The target is an RNA polymerase sigma-70 region 4 domain-containing protein from Caldilineaceae.

Target sequence: MEESTSKNRWAGVNRYLTALYGRPMESTDLLRGLGFGEASIAMLRMEHQEEFAERVVVGLHAQFLDSHNGDRLFYVITHFYGLDGEAPWLAEEIAAALKITPTRVRQIRTRAMRRHKSVQEVGRLEEILRDAADGCLDAP

Starting minibinder: MSKEEEYEELARRLKEIKKVFKEYRAKGDAKWSDFDIEITKLSLNLIARILARRKLSKSEARIIEALLKYFEKELKEEKR

This is the structural model for those sequences.
């Protein structure tokens, strides 16, 4: 809700998920679909929000490493959605940093999204979310 | 290897990677772009925060190890 407008990593992850799924989608929605109970989801949202998002972003970086120019793809995605915990950048700002055109930045983003919509890559994303949640909620 | 030993090994690898990364940056090698440096710094900092909590799922430990291995290779190649 208002949390999606915050300048934090949790909000960035949710923006990325929304763009990837093409409809409003938060990490809590995905975790619920993965079988996490409401108590666990509330705990993650209330007590582990920042840590959970950090773990997800690390997992996303690893996911992008399988792509040719994965570092460039991950750079664009990070700033476009604010995965670094800062406000999202305009395509023009990313373009200036990479010394390419804003149109090229948008093409890179579109290509990354198309690749990551595959059944295989969605499965990896679900594993990333499950693993991040388990890490935050890990009991001895 | 125990879970505690696993944590210490990942922490040791991270510490070495950060050291090599600082040495590389100190050389002022123009070969690395500002965006390569930024993304590496981001992930190393996040991994450090995660490891400091000493709570990892088994899959997360594998993910972190894969990233550390990737950075070890990238920085080793830059050292020559």
């Amino acid at each position: 809700m208002e949390e999606s407008t915050s300048k934090n990593r949790w909000a960035g992850v949710n923006r990325y998920l929304t763009a990837l799924y093409g409809r409003p989608m938060e990490s809590t929605d995905l975790l619920r679909g993965l079988g996490f109970g409401e108590a666990s989801i509330a705990m993650l949202r209330m007590e582990h929000q920042e840590e959970f998002a950090e773990r997800v972003v690390v997992g996303l970086h690893a996911q992008f490493l399988d792509s040719h120019n994965g570092d460039r793809l991950f750079y664009v995605i990070t700033h476009f959605y604010g995965l670094d915990g800062e406000a999202p950048w305009l395509a023009e700002e990313i373009a200036a940093a990479l010394k390419i055109t804003p149109t090229r930045v948008r093409q890179i983003r579109t290509r990354a999204m198309r690749r990551h919509k595959s059944v295989q890559e969605v499965g990896r994303l679900e594993e990333i979310l499950r693993d991040a949640a388990d890490g935050c909620l890990d009991a001895p | 290897m125990s879970k505690e030993e696993e944590y210490e090994e990942l922490a040791r690898r991270l510490k070495e990677i950060k050291k090599v990364f600082k040495e590389y940056r100190a050389k002022g090698d123009a070969k690395w772009s500002d965006f390569d440096i930024e993304i590496t710094k981001l992930s190393l900092n996040l991994i450090a925060r995660i490891l400091a909590r000493r709570k990892l799922s088994k899959s997360e430990a594998r993910i972190i190890e894969a990233l550390l291995k990737y950075f070890e290779k990238e920085l080793k190649e830059e050292k020559r």

Nothing here was tested at the bench: all structures and effects on binding are computed.

What does R53->M + L56->W do, given that binder R53 forms a salt bridge with target E51 and loop residue L56 grazes target R55? This mutant ranks far worse than the starting design, which remains the parent. M53 lies against target E51, E54 and R55 without the bridge, while W56 adds bulk but little contact. Either edit could be responsible.

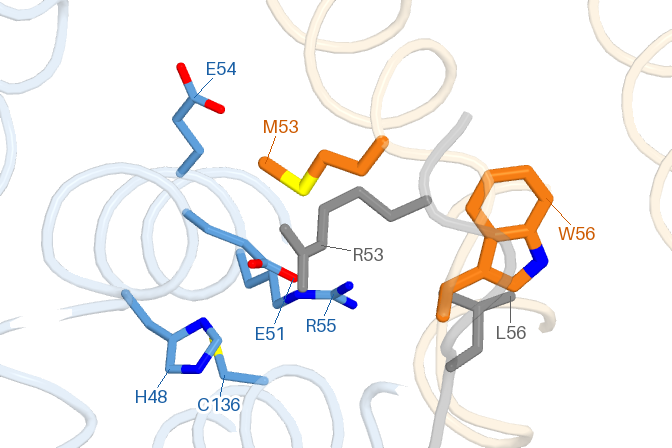
R53->M + L56->W near target E51, E54 and R55, with old side chains gray, new ones orange and target residues blue. The close-ups each come from a single predicted structure, whose polar contacts are dashed; only those that persist from model to model count as bonds in the text.

How does E38->Q + S57->T fare, where binder E38 hydrogen-bonds to target H79 and S57 to the backbone of target D131? It is predicted to diminish binding sharply. Q38 switches to target Y75, T57 only brushes the surface, and binder R53 loses its salt bridge. These losses may add up.

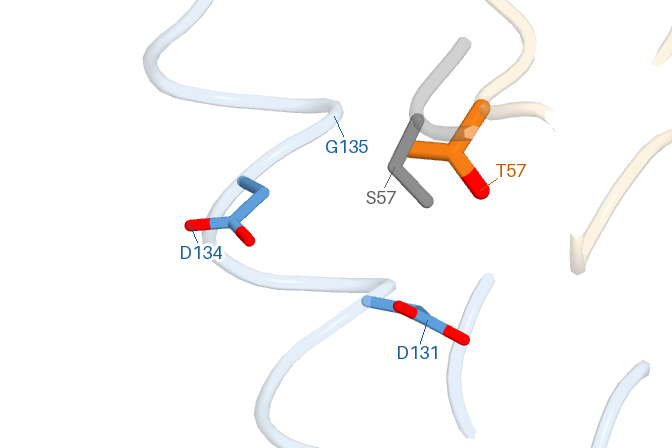
S57->T beside target D131, D134 and G135.

What about L42->S + R53->K + Y70->E? Binder L42 touches target D84, R53 pairs with target E51, and Y70 meets target L65 and hydrogen-bonds to D71. The mutant is inferior by the score. S42 loses contact, K53 makes no salt bridge, and E70 drops the hydrogen bond, possibly bringing an unwelcome charge near target D71.

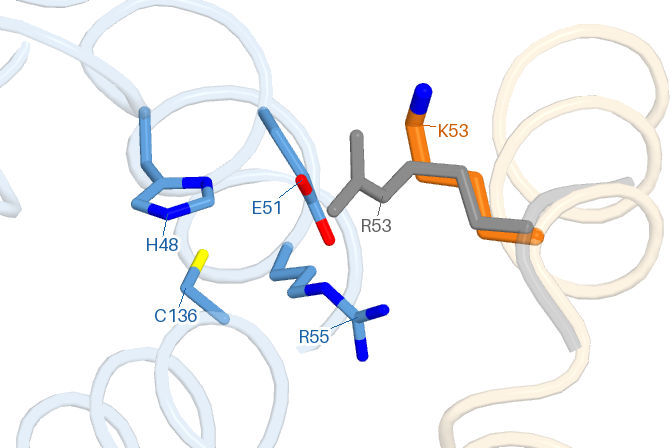
R53->K with target H48, E51 and R55.

What happens with I39->T + S43->T in the second helix, where I39 rests on target H61, F74 and Y75, and S43 hydrogen-bonds to H61? The mutant ranks better and becomes the parent. T39 retains target F74 and Y75, while T43 both bonds to H61 and nestles against it. Threonine's extra methyl at 43 may fill space beside that ring, though neither edit is tested alone.

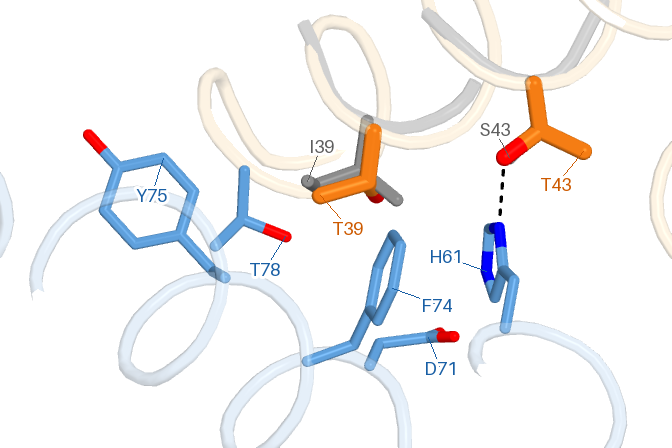
I39->T + S43->T among target H61, F74 and Y75.

How does I47->V + R53->K + L56->I compare? Binder I47 touches target V58, R53 now bridges target E51 and E54, and L56 skims target R55. The mutant is far inferior by the score. V47 and I56 keep similar contacts, but K53 bridges only E51, and binder Y70 loses its bond to target D71. Such modest shifts do not readily explain the size of the drop.

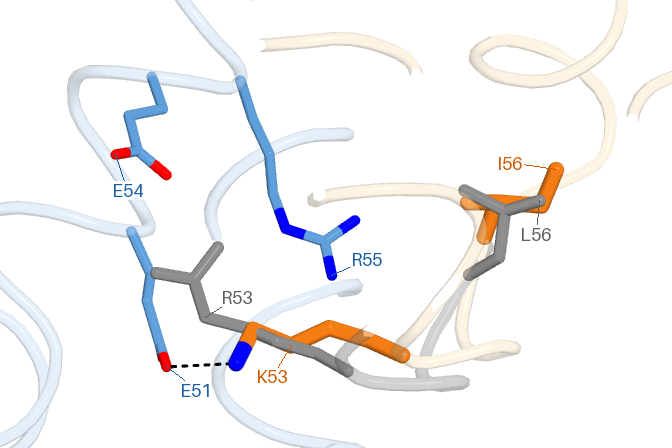
R53->K + L56->I near target E51, E54 and R55.

What follows from I17->V + D36->T + K55->R? Binder I17 lies off the interface, D36 sits near the equally negative target D71, and K55 makes backbone hydrogen bonds involving target R55 and C136. The combination is predicted to boost binding and becomes the parent. V17 stays off the interface, and T36 hydrogen-bonds to target D71, which binder Y70 releases. Binder R55 gains a salt bridge to target E51 and touches P140, despite the nearby positive charge of target R55. Relieved repulsion and the new bridge probably both help.

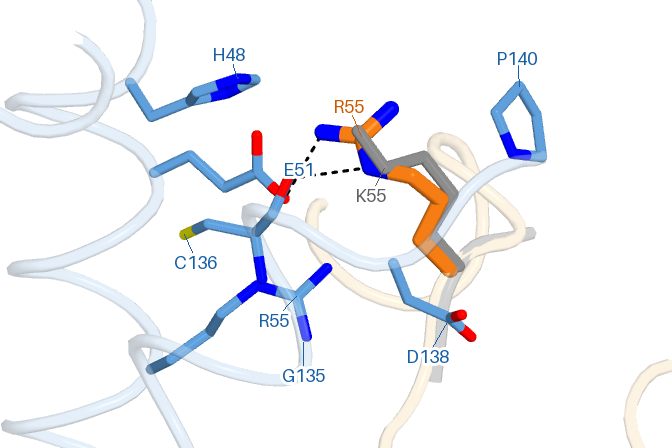
K55->R with target E51, R55, C136 and P140.

Does R25->V + F35->H + S57->T matter, when binder R25 has no lasting contact, F35 lies against target D71, R72, Y75 and L98, and S57 now only skirts target D131, D134 and G135? The ranking is essentially unchanged, so the parent stays. V25 remains clear of the target and T57 touches D134. H35 keeps the same neighbors, suggesting that either ring suits this partly polar patch.

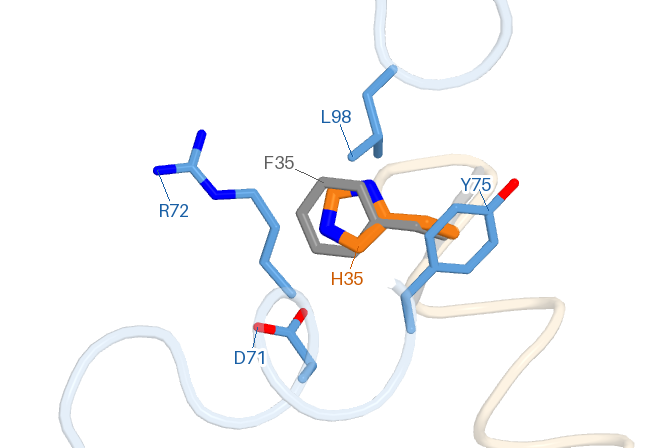
F35->H among target D71, R72, Y75 and L98.

What comes of R53->Y + R55->P + Y70->F, where both binder arginines bridge target E51, R53 also bridges E54, and Y70 touches target L65? Binding is predicted to diminish greatly. Y53 hydrogen-bonds to target E54, P55 shifts to D138 and A139, and F70 stays on L65. Both bridges to E51 vanish, as does the backbone bond at binder 55. Proline has neither a charge nor a backbone NH, which may explain part of the loss.

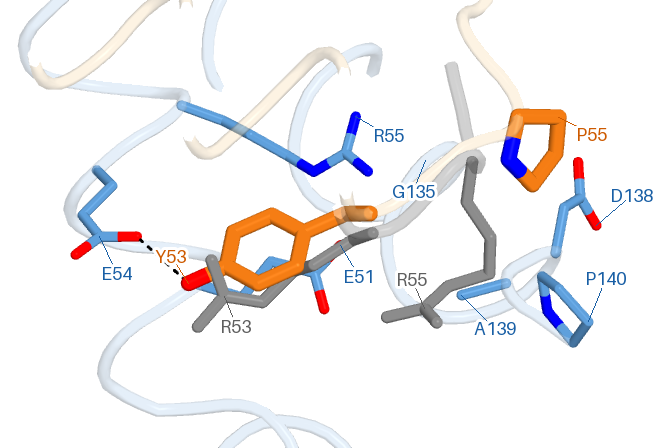
R55->P + R53->Y near target E51, E54, R55, D138 and A139.

And I50->L + S57->Y, with binder I50 set against target R55 and V58, and S57 at the fringe of target D131? This mutant ranks worse. L50 keeps its partners and Y57 leans on target D131 and D134. Binder S59 and I63 gain contacts, while I47 leaves target V58. A disturbed fit around V58 may outweigh the gains.

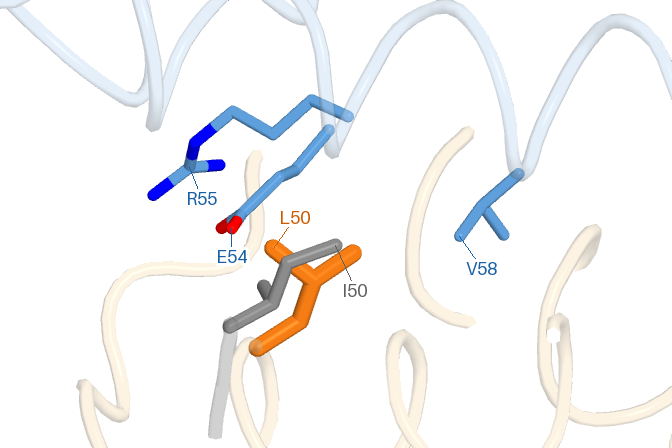
I50->L beside target E54, R55 and V58.

What is the effect of E38->G + F71->L, given that binder E38 contacts target Y75 and H79, and F71 meets target H61? The score rates it inferior. Neither replacement holds on to the target. Leucine probably cannot cover H61 as the ring does, and glycine may also loosen the helix.

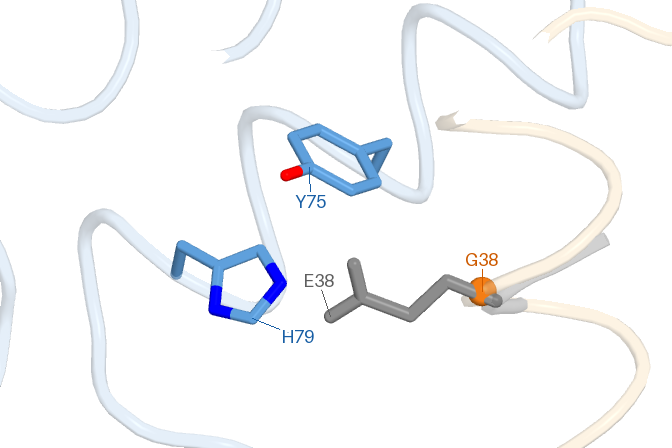
E38->G beside target Y75 and H79.

Where does F35->H + R53->S + S59->G land? Binder F35 occupies the patch around target Y75, R53 bridges target E51 and E54, and S59 touches target D131. The mutant is superior by the score and becomes the parent. H35 preserves its contacts, and S53 trades both bridges for a hydrogen bond to target R55, so those bridges are dispensable here. G59 retreats from target D131, while binder S57 bonds to that residue's backbone and binder I63 reaches target G59. Smaller side chains may let this end settle closer.

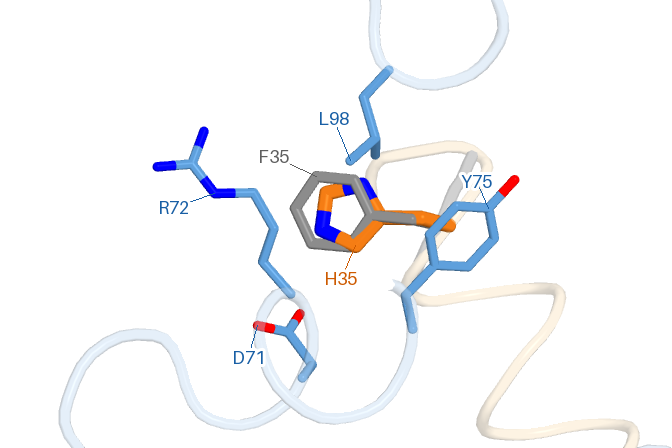
F35->H against target D71, R72, Y75 and L98.

What of Y7->L + R54->G, at two binder positions with no sustained target contact? The mutant ranks level with the parent and is not kept. Neither new residue engages the target, consistent with the lack of change.

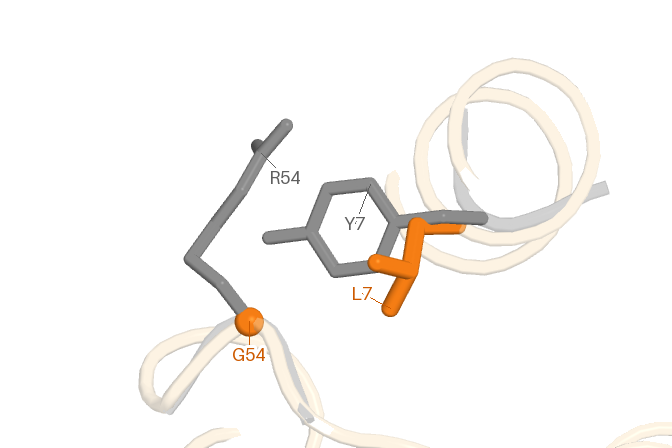
Y7->L + R54->G, with no target residue near enough to show.

How does T36->N + T39->H + E60->I perform? Binder T36 hydrogen-bonds to target D71, T39 contacts target F74 and Y75, and E60 forms a salt bridge with target R55. It is predicted to diminish binding. H39 adds contact with target T78 and a bond to H79, but N36 loses its bond and I60 its bridge. Binder H35 and E38 also shed contacts, perhaps displaced by the larger H39.

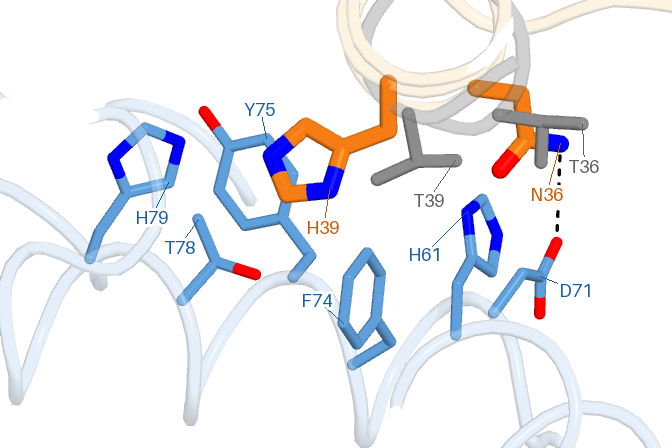
T39->H + T36->N near target D71, F74, Y75, T78 and H79.

What does E38->I + R54->G change, when binder E38 touches target Y75 and bonds to H79, and R54 is off the interface? By the score, very little, and the parent stands. G54 makes no contact, while I38 keeps Y75 without the hydrogen bond, so that bond appears optional.

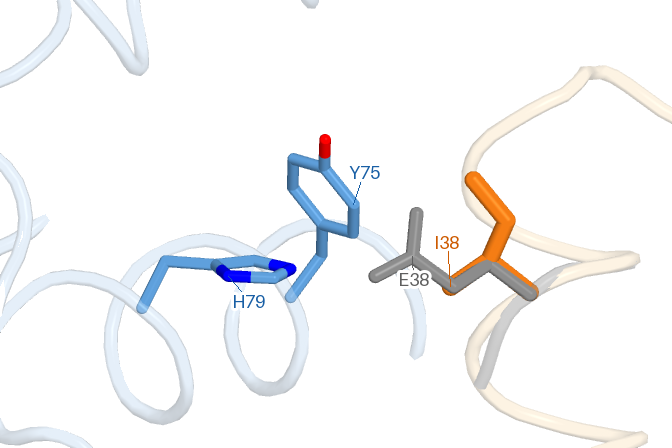
E38->I next to target Y75 and H79.

How about L42->K + Y70->L + F71->S, whose original side chains rest on target F74, L65 and H61, respectively? The mutant ranks worse. K42 exchanges F74 for a salt bridge to target D84, L70 keeps L65, and S71 loses H61. Binder H35 also slips from target D71 and R72 toward A97. The new bridge seems not to repay the lost packing.

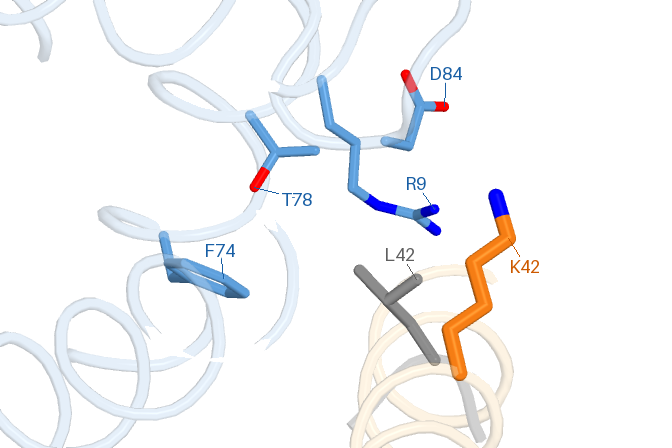
L42->K with target F74, T78 and D84.

What results from Y7->L + E16->Q + E74->L, all at binder positions lacking stable target contacts? Predicted binding holds about steady, and the edits are dropped. The new residues remain off the interface. Binder Y70 replaces T36 in bonding to target D71, and binder I47 leaves target V58, with no evident net cost.

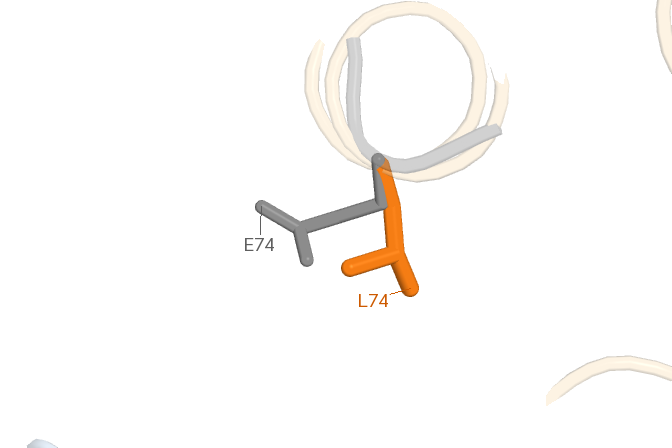
E74->L, with no target residue close enough to draw.

The best design carries I17->V + F35->H + D36->T + I39->T + S43->T + R53->S + K55->R + S59->G. It ranks far better than the start, and its interface is predicted with confidence.

Final sequence: MSKEEEYEELARRLKEVKKVFKEYRAKGDAKWSDHTIETTKLTLNLIARILASRRLSKGEARIIEALLKYFEKELKEEKR

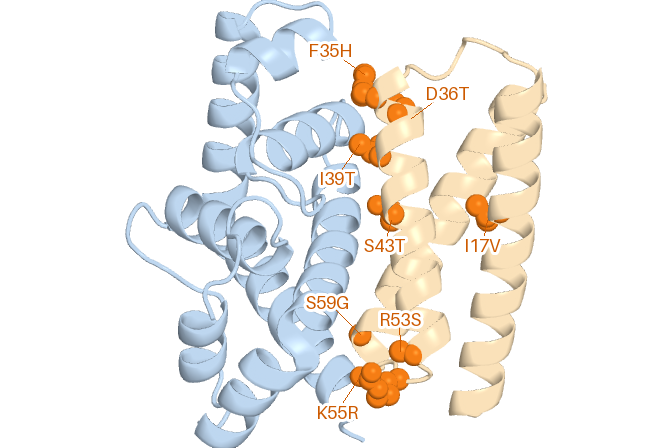
The final complex, with the target pale blue, the binder pale orange and side chains that differ from the start as orange spheres.

So what does this target want from a binder? The predictions favor a nonpolar center: binder L46, I47, I50 and L67 around target V58, L42 on target F74, and the rings of Y70 and F71 on target L65 and H61. Beside it, they favor phenylalanine or histidine at binder 35 and compact threonines at 36, 39 and 43, facing target D71, F74 and Y75, and H61, respectively. Binder 38 accepts glutamate or isoleucine against target Y75.

At the charged end, the preferred design pairs binder R49 with target E54, binder R55 with target E51, and binder E60 with target R55, with small residues at binder 53, 57 and 59.

Since the edits come in groups, the cautions are tentative. The predictions argue against an acid at binder 36, proline at 55, a bulky residue at 39, lysine or serine at 42, and losing the ring at 71. An added contact seems to offer little if it disturbs those around it.